# Shaping a Nanobody Against an ArsR Family Regulator

The nanobody covered a mostly helical surface of its target, a DNA-binding transcriptional regulator of the ArsR family from Actinomycetes. This surface mixed charged and polar side chains with small hydrophobic patches and included a short loop.

Target sequence: MGHGVEGRTAPAASLDPVSAVKVAETLQALASPNRLLILTRLRQSPCTVTDLSAAVGMEQPAVSNQLRLLRTLGLVAGDRSGRNIVYRLYDGHVAQLLDEAVYHIEHLRLGARDVG

Starting nanobody: QVQLQESGGGLVQAGGSLRLSCAASGFTVSTTLMGWYRQAPGKEREFVAWITFSGSTDYADSVKGRFTISRDNAKNTVYLQMNSLKPEDTAVYYCARLELGPRGIQYYWGQGTQVTVSS

Backbone model:
């Protein structure tokens, strides 16, 4: 539903034990450089397995296997377009999650340069 | 030692049903991604279905609506219910434990069970 905004009612999806398992499973899927590269490429624009394979430097069967996992876990969606499937991030929440992870790492890197 | 033992394969007429079982030992099936794959002679092993440790499932398009993966945690066993079987479903069916790693998915395979759908 909606994301937390100061003063707003929290969404029904509070973190109970069942939800914690699902969130942990989702985060475990993100704990892969290759899956992160796939997701960040899809963050730019929807594309096919062929486009992803070229962009991330992985063989198509390996990319397809990763996409199946990401789709099972609700991180990507695929739409049939002719003989191909065009993949995209599932929604804006996934995009936001990826953005925050990347921004955080960039902040750490820039902070280390400033100190050093 | 991780072990996976498939059973329930056999010869069945087209349109029939079979239920495959995968008994696991050395780990708990509810703590990992479990799946079924199949390999016809002369072909590569292909994905059929999987169930995640949270219970989410996915299927190959060719079996969607006909096959159902399920899990019985008390028996530490994963099942594949196969309905409306077709000759093209003929293959050796493998149970797999799938571990998510930084570089991808690592597979631990069972020995396989033959499913033959009569012509």
């Amino acid at each position: 539903m909606g994301h937390g905004v100061e003063g707003r009612t929290a969404p029904a999806a509070s973190l109970d034990p069942v939800s914690a398992v699902k969130v942990a499973e989702t985060l475990q899927a993100l704990a892969s450089p290759n899956r992160l590269l796939i997701l960040t490429r899809l963050r730019q624009s929807p594309c096919t397995v062929t486009d992803l394979s070229a962009a991330v430097g992985m063989e198509q069967p390996a990319v397809s296997n990763q996409l199946r996992l990401l789709r099972t876990l609700g991180l990507v969606a695929g739409d049939r377009s002719g003989r191909n499937i065009v993949y995209r991030l599932y929604d804006g929440h996934v995009a936001q999650l990826l953005d925050e992870a990347v921004y955080h790492i960039e902040h750490l890197r820039l902070g280390a340069r400033d100190v050093g | 030692q991780v072990q996976l033992q498939e059973s329930g394969g056999g010869l069945v007429q087209a349109g029939g049903s079979l239920r495959l079982s995968c008994a696991a030992s050395g780990f708990t099936v509810s703590t990992t991604l479990m799946g079924w794959y199949r390999q016809a002679p002369g072909k590569e092993r292909e994905f059929v279905a999987w169930i995640t440790f949270s219970g989410s499932t996915d299927y190959a398009d060719s079996v969607k609506g006909r096959f159902t993966i399920s899990r019985d945690n008390a028996k530490n066993t994963v099942y594949l219910q196969m309905n409306s079987l077709k000759p093209e479903d003929t293959a050796v069916y493998y149970c797999a434990r799938l571990e998510l790693g930084p570089r991808g998915i690592q597979y631990y395979w069972g020995q396989g069970t033959q499913v033959t759908v009569s012509s």

Residues are numbered sequentially along each chain, without an antibody numbering scheme. Every structure, gain, loss and tie described here was computed rather than measured.

In the starting model, the binder's CDR2 loop gathered T52, F53 and S54 around target E25 and laid W50 against target R68, L69 and T72. Binder D58 and D61 formed salt bridges with target R71 and R80, respectively, while CDR3 reached target Q28, S32, N34 and L69.

## 1. Mutant T52->N/S54->K

The substitutions T52->N/S54->K were predicted to underperform the starting design by a wide margin. Both original residues had hydrogen-bonded to target E25, and S54 had also rested against target K22. The mutant could not be placed reliably. Losing the hydroxyls, or bringing a positive charge near K22, may have been responsible.

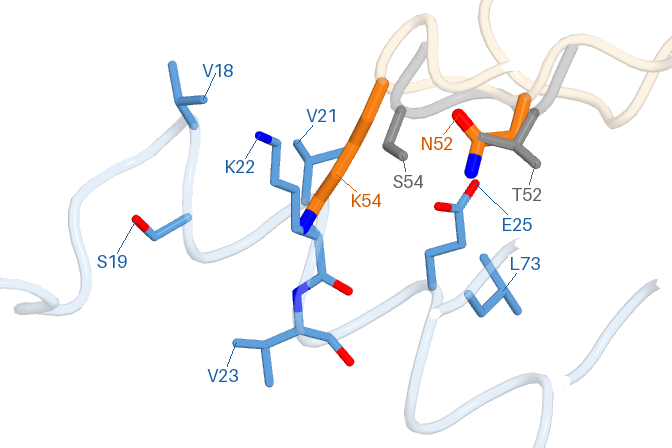
T52->N/S54->K laid onto the earlier pose near target V21, K22 and E25, with old side chains gray, new ones orange and target residues blue. These views use one predicted model apiece and draw its polar contacts as dashes; a bond that most other predictions lack is treated as absent in the text.

## 2. Mutant I105->W

With I105->W, the binder was predicted to grip the target far worse. The CDR3 isoleucine had only grazed target Q66, and the mutant had no dependable pose. The much larger indole ring may not have fitted there.

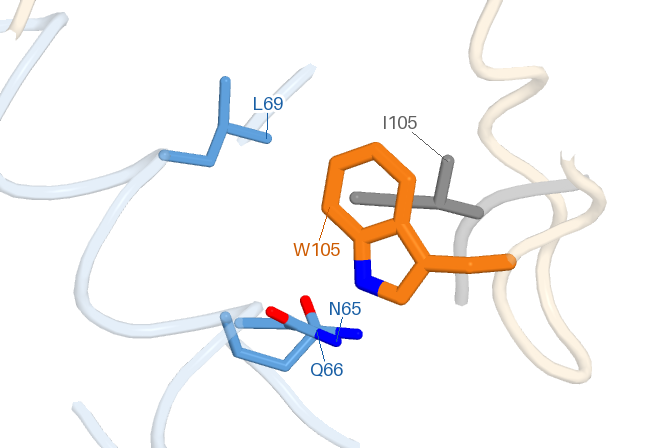
I105->W beside target N65, Q66 and L69.

## 3. Mutant F53->L

Swapping in F53->L left predicted binding about the same. Leucine gave up the ring's packing against target V21 and E25 but kept the backbone hydrogen bond to E25, suggesting that the aromatic ring was dispensable.

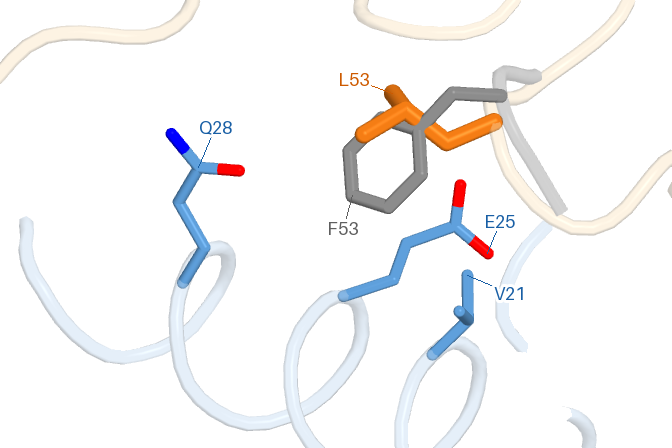
F53->L beside target V21, E25 and Q28.

## 4. Mutant G101->H/G104->D

The CDR3 pair G101->H/G104->D roughly matched the starting design in predicted binding. Like the glycines, the new residues lay at the fringe of the interface, H101 brushing target S32 and R35, and D104 brushing target Q66. Binder S54 gained packing against target V21 and E25, without evident net benefit.

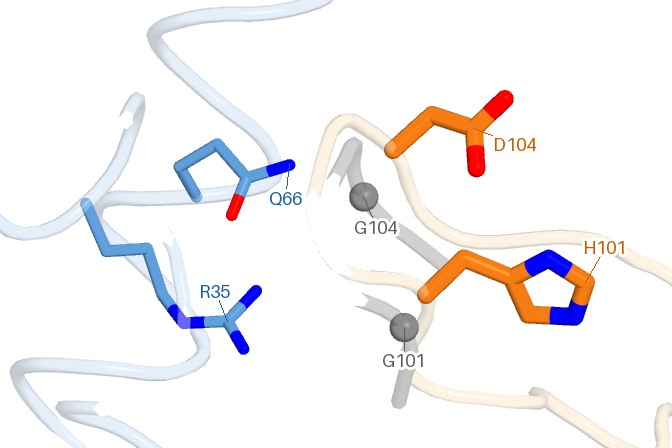
G101->H/G104->D near target R35 and Q66.

## 5. Mutant F53->S/R103->P/I105->L

With F53->S/R103->P/I105->L, the modelled grip was about the same. Serine traded packing for an added hydrogen bond to target E25. Proline, which has no backbone NH, lost the backbone bond to target N34, and leucine lightly met target N65, Q66 and L69. Binder L100 gained a backbone bond to target R35, while binder D58 lost its bond to target T72. These changes may have cancelled out.

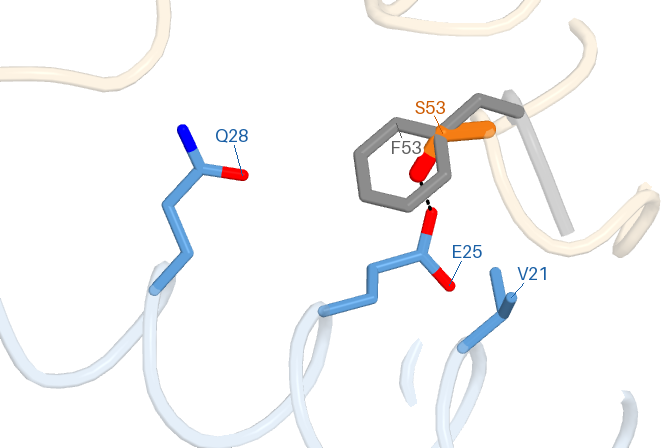
F53->S beside target V21, E25 and Q28.

## 6. Mutant L33->I

After the swap L33->I, the nanobody was expected to bind much like the starting design, still the best so far. This CDR1 position only skimmed target L69 with either isomer, so moving the side-chain branch probably mattered little.

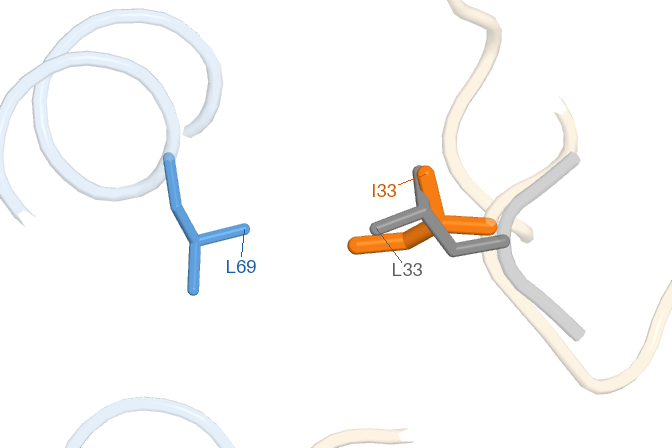
L33->I near target L69.

## 7. Mutant F53->A/I105->L

The set F53->A/I105->L was predicted to outperform the starting design and became the best design so far. Alanine preserved the backbone bond to target E25, and leucine extended a faint contact with target Q66 to N65 and L69. However, binder T52 lost packing against E25, and binder D58 lost its hydrogen bond to target T72. The contacts did not explain the gain, and neither substitution was tested alone.

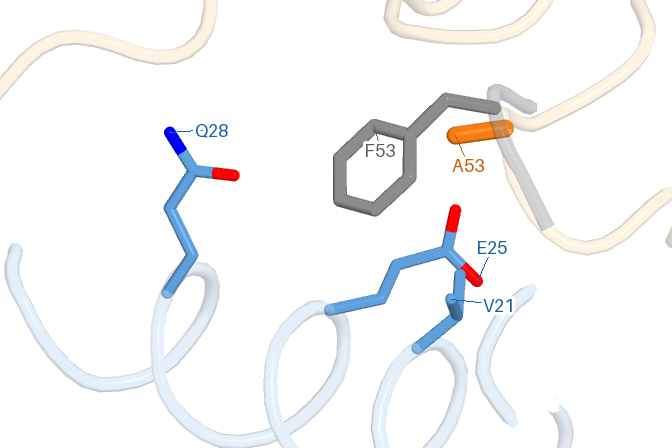
F53->A beside target V21, E25 and Q28.

## 8. Mutant W50->F/S56->N

With W50->F/S56->N, the predicted grip was far worse than that of the best design so far, and no reliable pose emerged. W50 had lain across target R68, L69 and T72 and hydrogen-bonded to T72, whereas S56 had scarcely reached target K22 and T72. Phenylalanine's smaller ring and missing NH offered a plausible cause, though asparagine may have contributed.

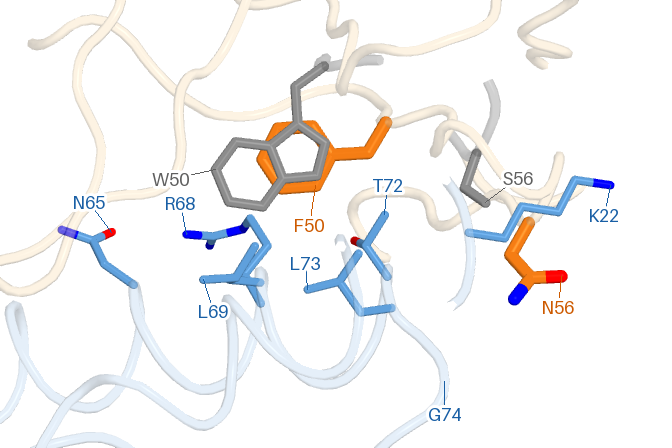
W50->F/S56->N near target K22, R68, L69 and T72.

## 9. Mutant L100->M

Swapping in L100->M gave a stronger predicted binder, which was carried forward. Methionine kept leucine's packing against target Q28 and L69 and added target A29, while binder T52 regained packing against target E25. The longer, unbranched side chain probably fitted better between these helical segments.

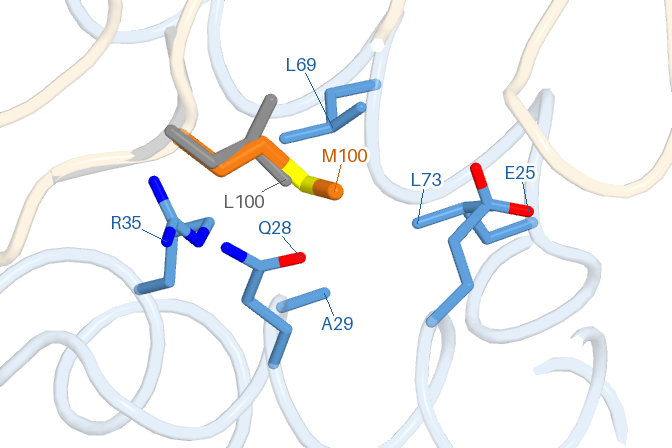
L100->M among target E25, Q28, A29 and L69.

## 10. Mutant G104->Y/L105->H

The pair G104->Y/L105->H fell far below the best design so far in predicted binding. Tyrosine found no lasting partner where glycine had grazed target R35 and Q66, and histidine kept leucine's light contacts. Such small changes did not account for the loss, although CDR3 may have accommodated the rings poorly.

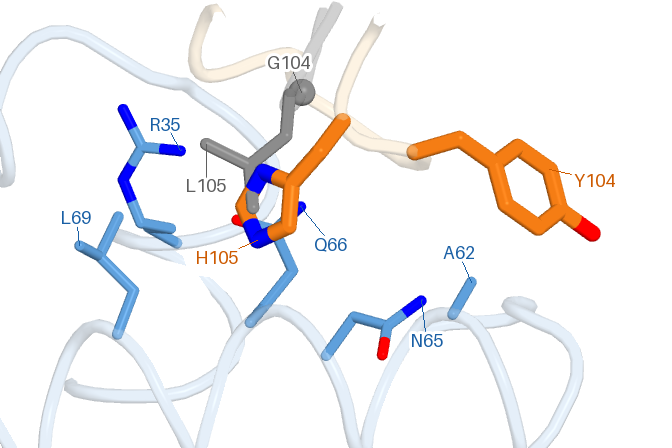
G104->Y/L105->H near target R35, N65, Q66 and L69.

## 11. Mutant W50->M/S54->N/G101->S

With W50->M/S54->N/G101->S, the binder was computed to grip the target worse. M50 still lay against target R68 and T72 but lost the packing with L69 and the hydrogen bond to T72. N54 kept the backbone bond to target E25 without serine's side-chain bond, and binder T52 also let go of E25. These losses apparently outweighed gains that included a backbone bond from S101 to target R35.

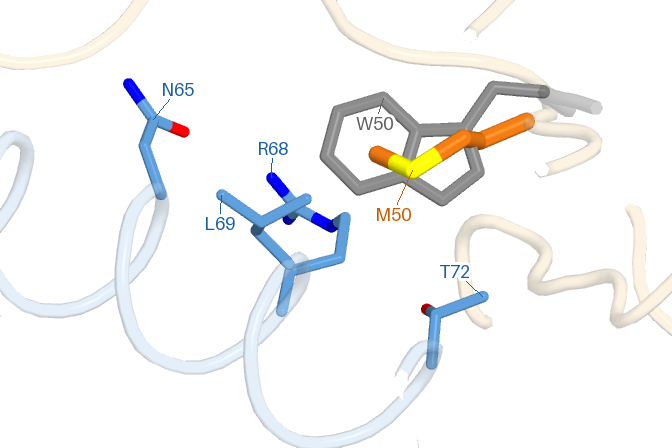
W50->M beside target R68, L69 and T72.

## 12. Mutant A53->K/D58->Q

Swapping in A53->K/D58->Q produced a far weaker predicted binder with no trustworthy pose. A53 had made a backbone bond to target E25, and D58 a salt bridge with target R71. Neutral glutamine could not preserve that charge pairing, but its effect could not be separated from the lysine's.

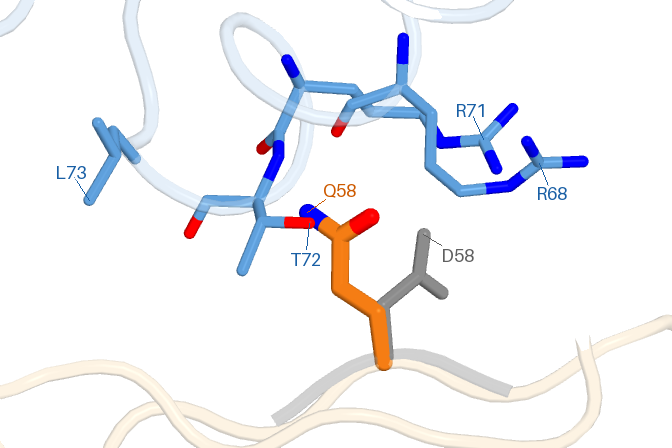
D58->Q laid onto the earlier pose near target R68, R71 and T72.

## 13. Mutant S56->T/L105->S

The set S56->T/L105->S was predicted to underperform the best design so far severely. Threonine kept the faint contacts with target K22 and T72, while S105 formed hydrogen bonds to target R35 and Q66. Target T72 gained a hydrogen bond with binder D58 but lost that with binder W50. Polar groups must shed water to pair, so the new bonds may not have repaid the loss of leucine and the tryptophan's bond.

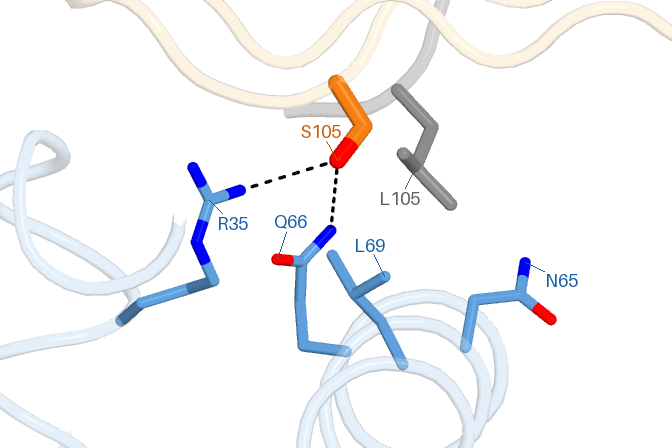
L105->S near target R35, N65, Q66 and L69.

## 14. Mutant A53->I/S56->A/P102->Y

With A53->I/S56->A/P102->Y, the binder was predicted to grip better and became the best design so far. Isoleucine added packing against target E25, and tyrosine against target P33, with the backbone bonds to target E25 and S32 intact. A56 only brushed target T72, and binder T52 lost its E25 packing. Aromatic rings often stack well on proline, but no substitution could be credited individually.

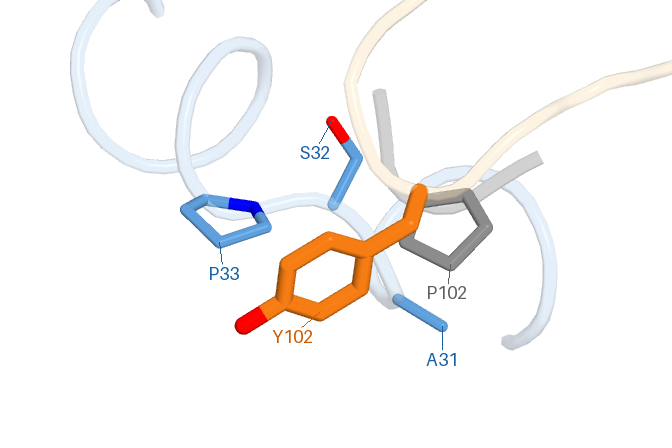
P102->Y beside target A31, S32 and P33.

## 15. Mutant I53->A/M100->L

The swap I53->A/M100->L left a weaker predicted binder than the best design so far. Alanine lost isoleucine's packing against target E25. Methionine had spanned target E25, Q28, A29 and L69, whereas leucine reached only Q28 and L69. This agreed with mutant 9, although position 53 may have shared in the loss.

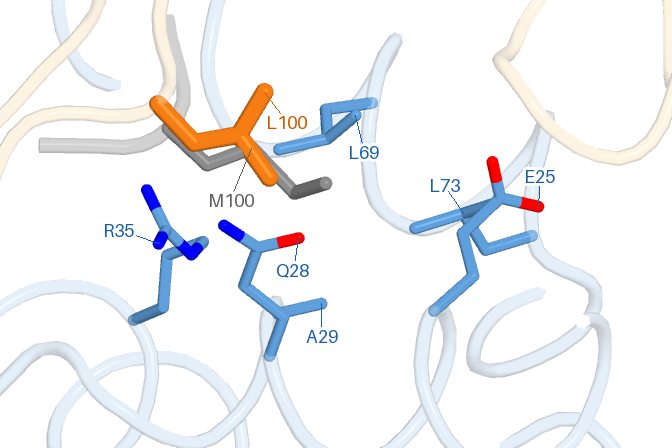
M100->L among target E25, Q28, A29 and L69.

## 16. Mutant S54->R/Y102->H

The pair S54->R/Y102->H underperformed the best design so far in predicted binding. Arginine hydrogen-bonded to the backbone of target T72 and L73, but the side-chain bonds from binder positions 52 and 54 to target E25 disappeared. Histidine kept tyrosine's contacts, while binder R103 lost its backbone bond to target N34. As in mutant 11, disturbing the bonds around E25 was a plausible cost.

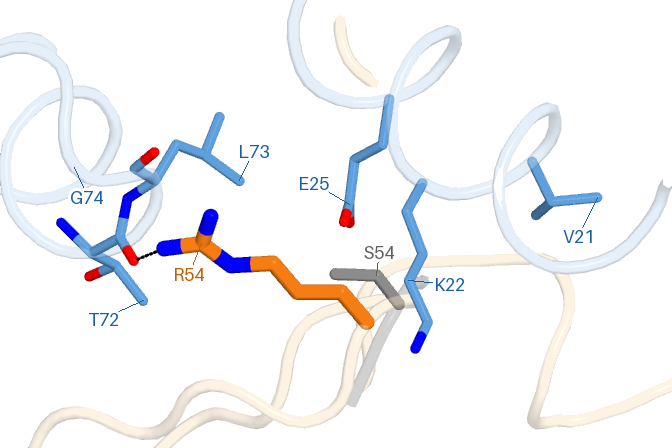
S54->R near target K22, E25, T72 and L73.

## What this target wants from a binder

Mutant 14 was the best design overall, carrying F53->I/S56->A/L100->M/P102->Y/I105->L relative to the start. It was predicted to bind far better than the starting nanobody, with moderate confidence in the modelled interface.

Final nanobody: QVQLQESGGGLVQAGGSLRLSCAASGFTVSTTLMGWYRQAPGKEREFVAWITISGATDYADSVKGRFTISRDNAKNTVYLQMNSLKPEDTAVYYCARLEMGYRGLQYYWGQGTQVTVSS

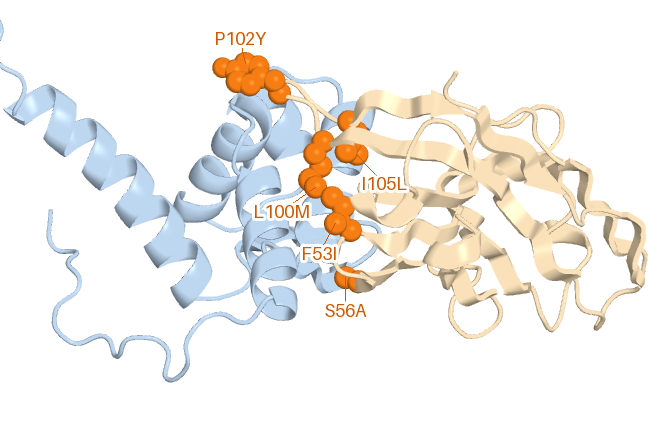
The final complex, with the target pale blue, the binder pale orange and side chains that differ from the start as orange spheres.

In CDR2, the predictions favored small hydroxyl side chains at binder positions 52 and 54 to hold target E25, tryptophan at 50 against target R68, L69 and T72, and an acid at 58 opposite target R71. Binder position 53 accepted several uncharged residues, all keeping the backbone bond to E25. Framework F47 and D61 met target R68 and R80, respectively, but were never varied.

In CDR3, methionine at 100, reaching target Q28, A29 and L69, was the only predicted gain isolated by a single substitution. Tyrosine at 102 against target P33 and leucine at 105 against target N65 were favored as parts of combinations.

The predictions disfavored tryptophan at 105, and also combinations that put polar residues there, replaced binder W50 or D58, or removed the hydroxyls facing target E25. New hydrogen bonds elsewhere did not rescue such designs.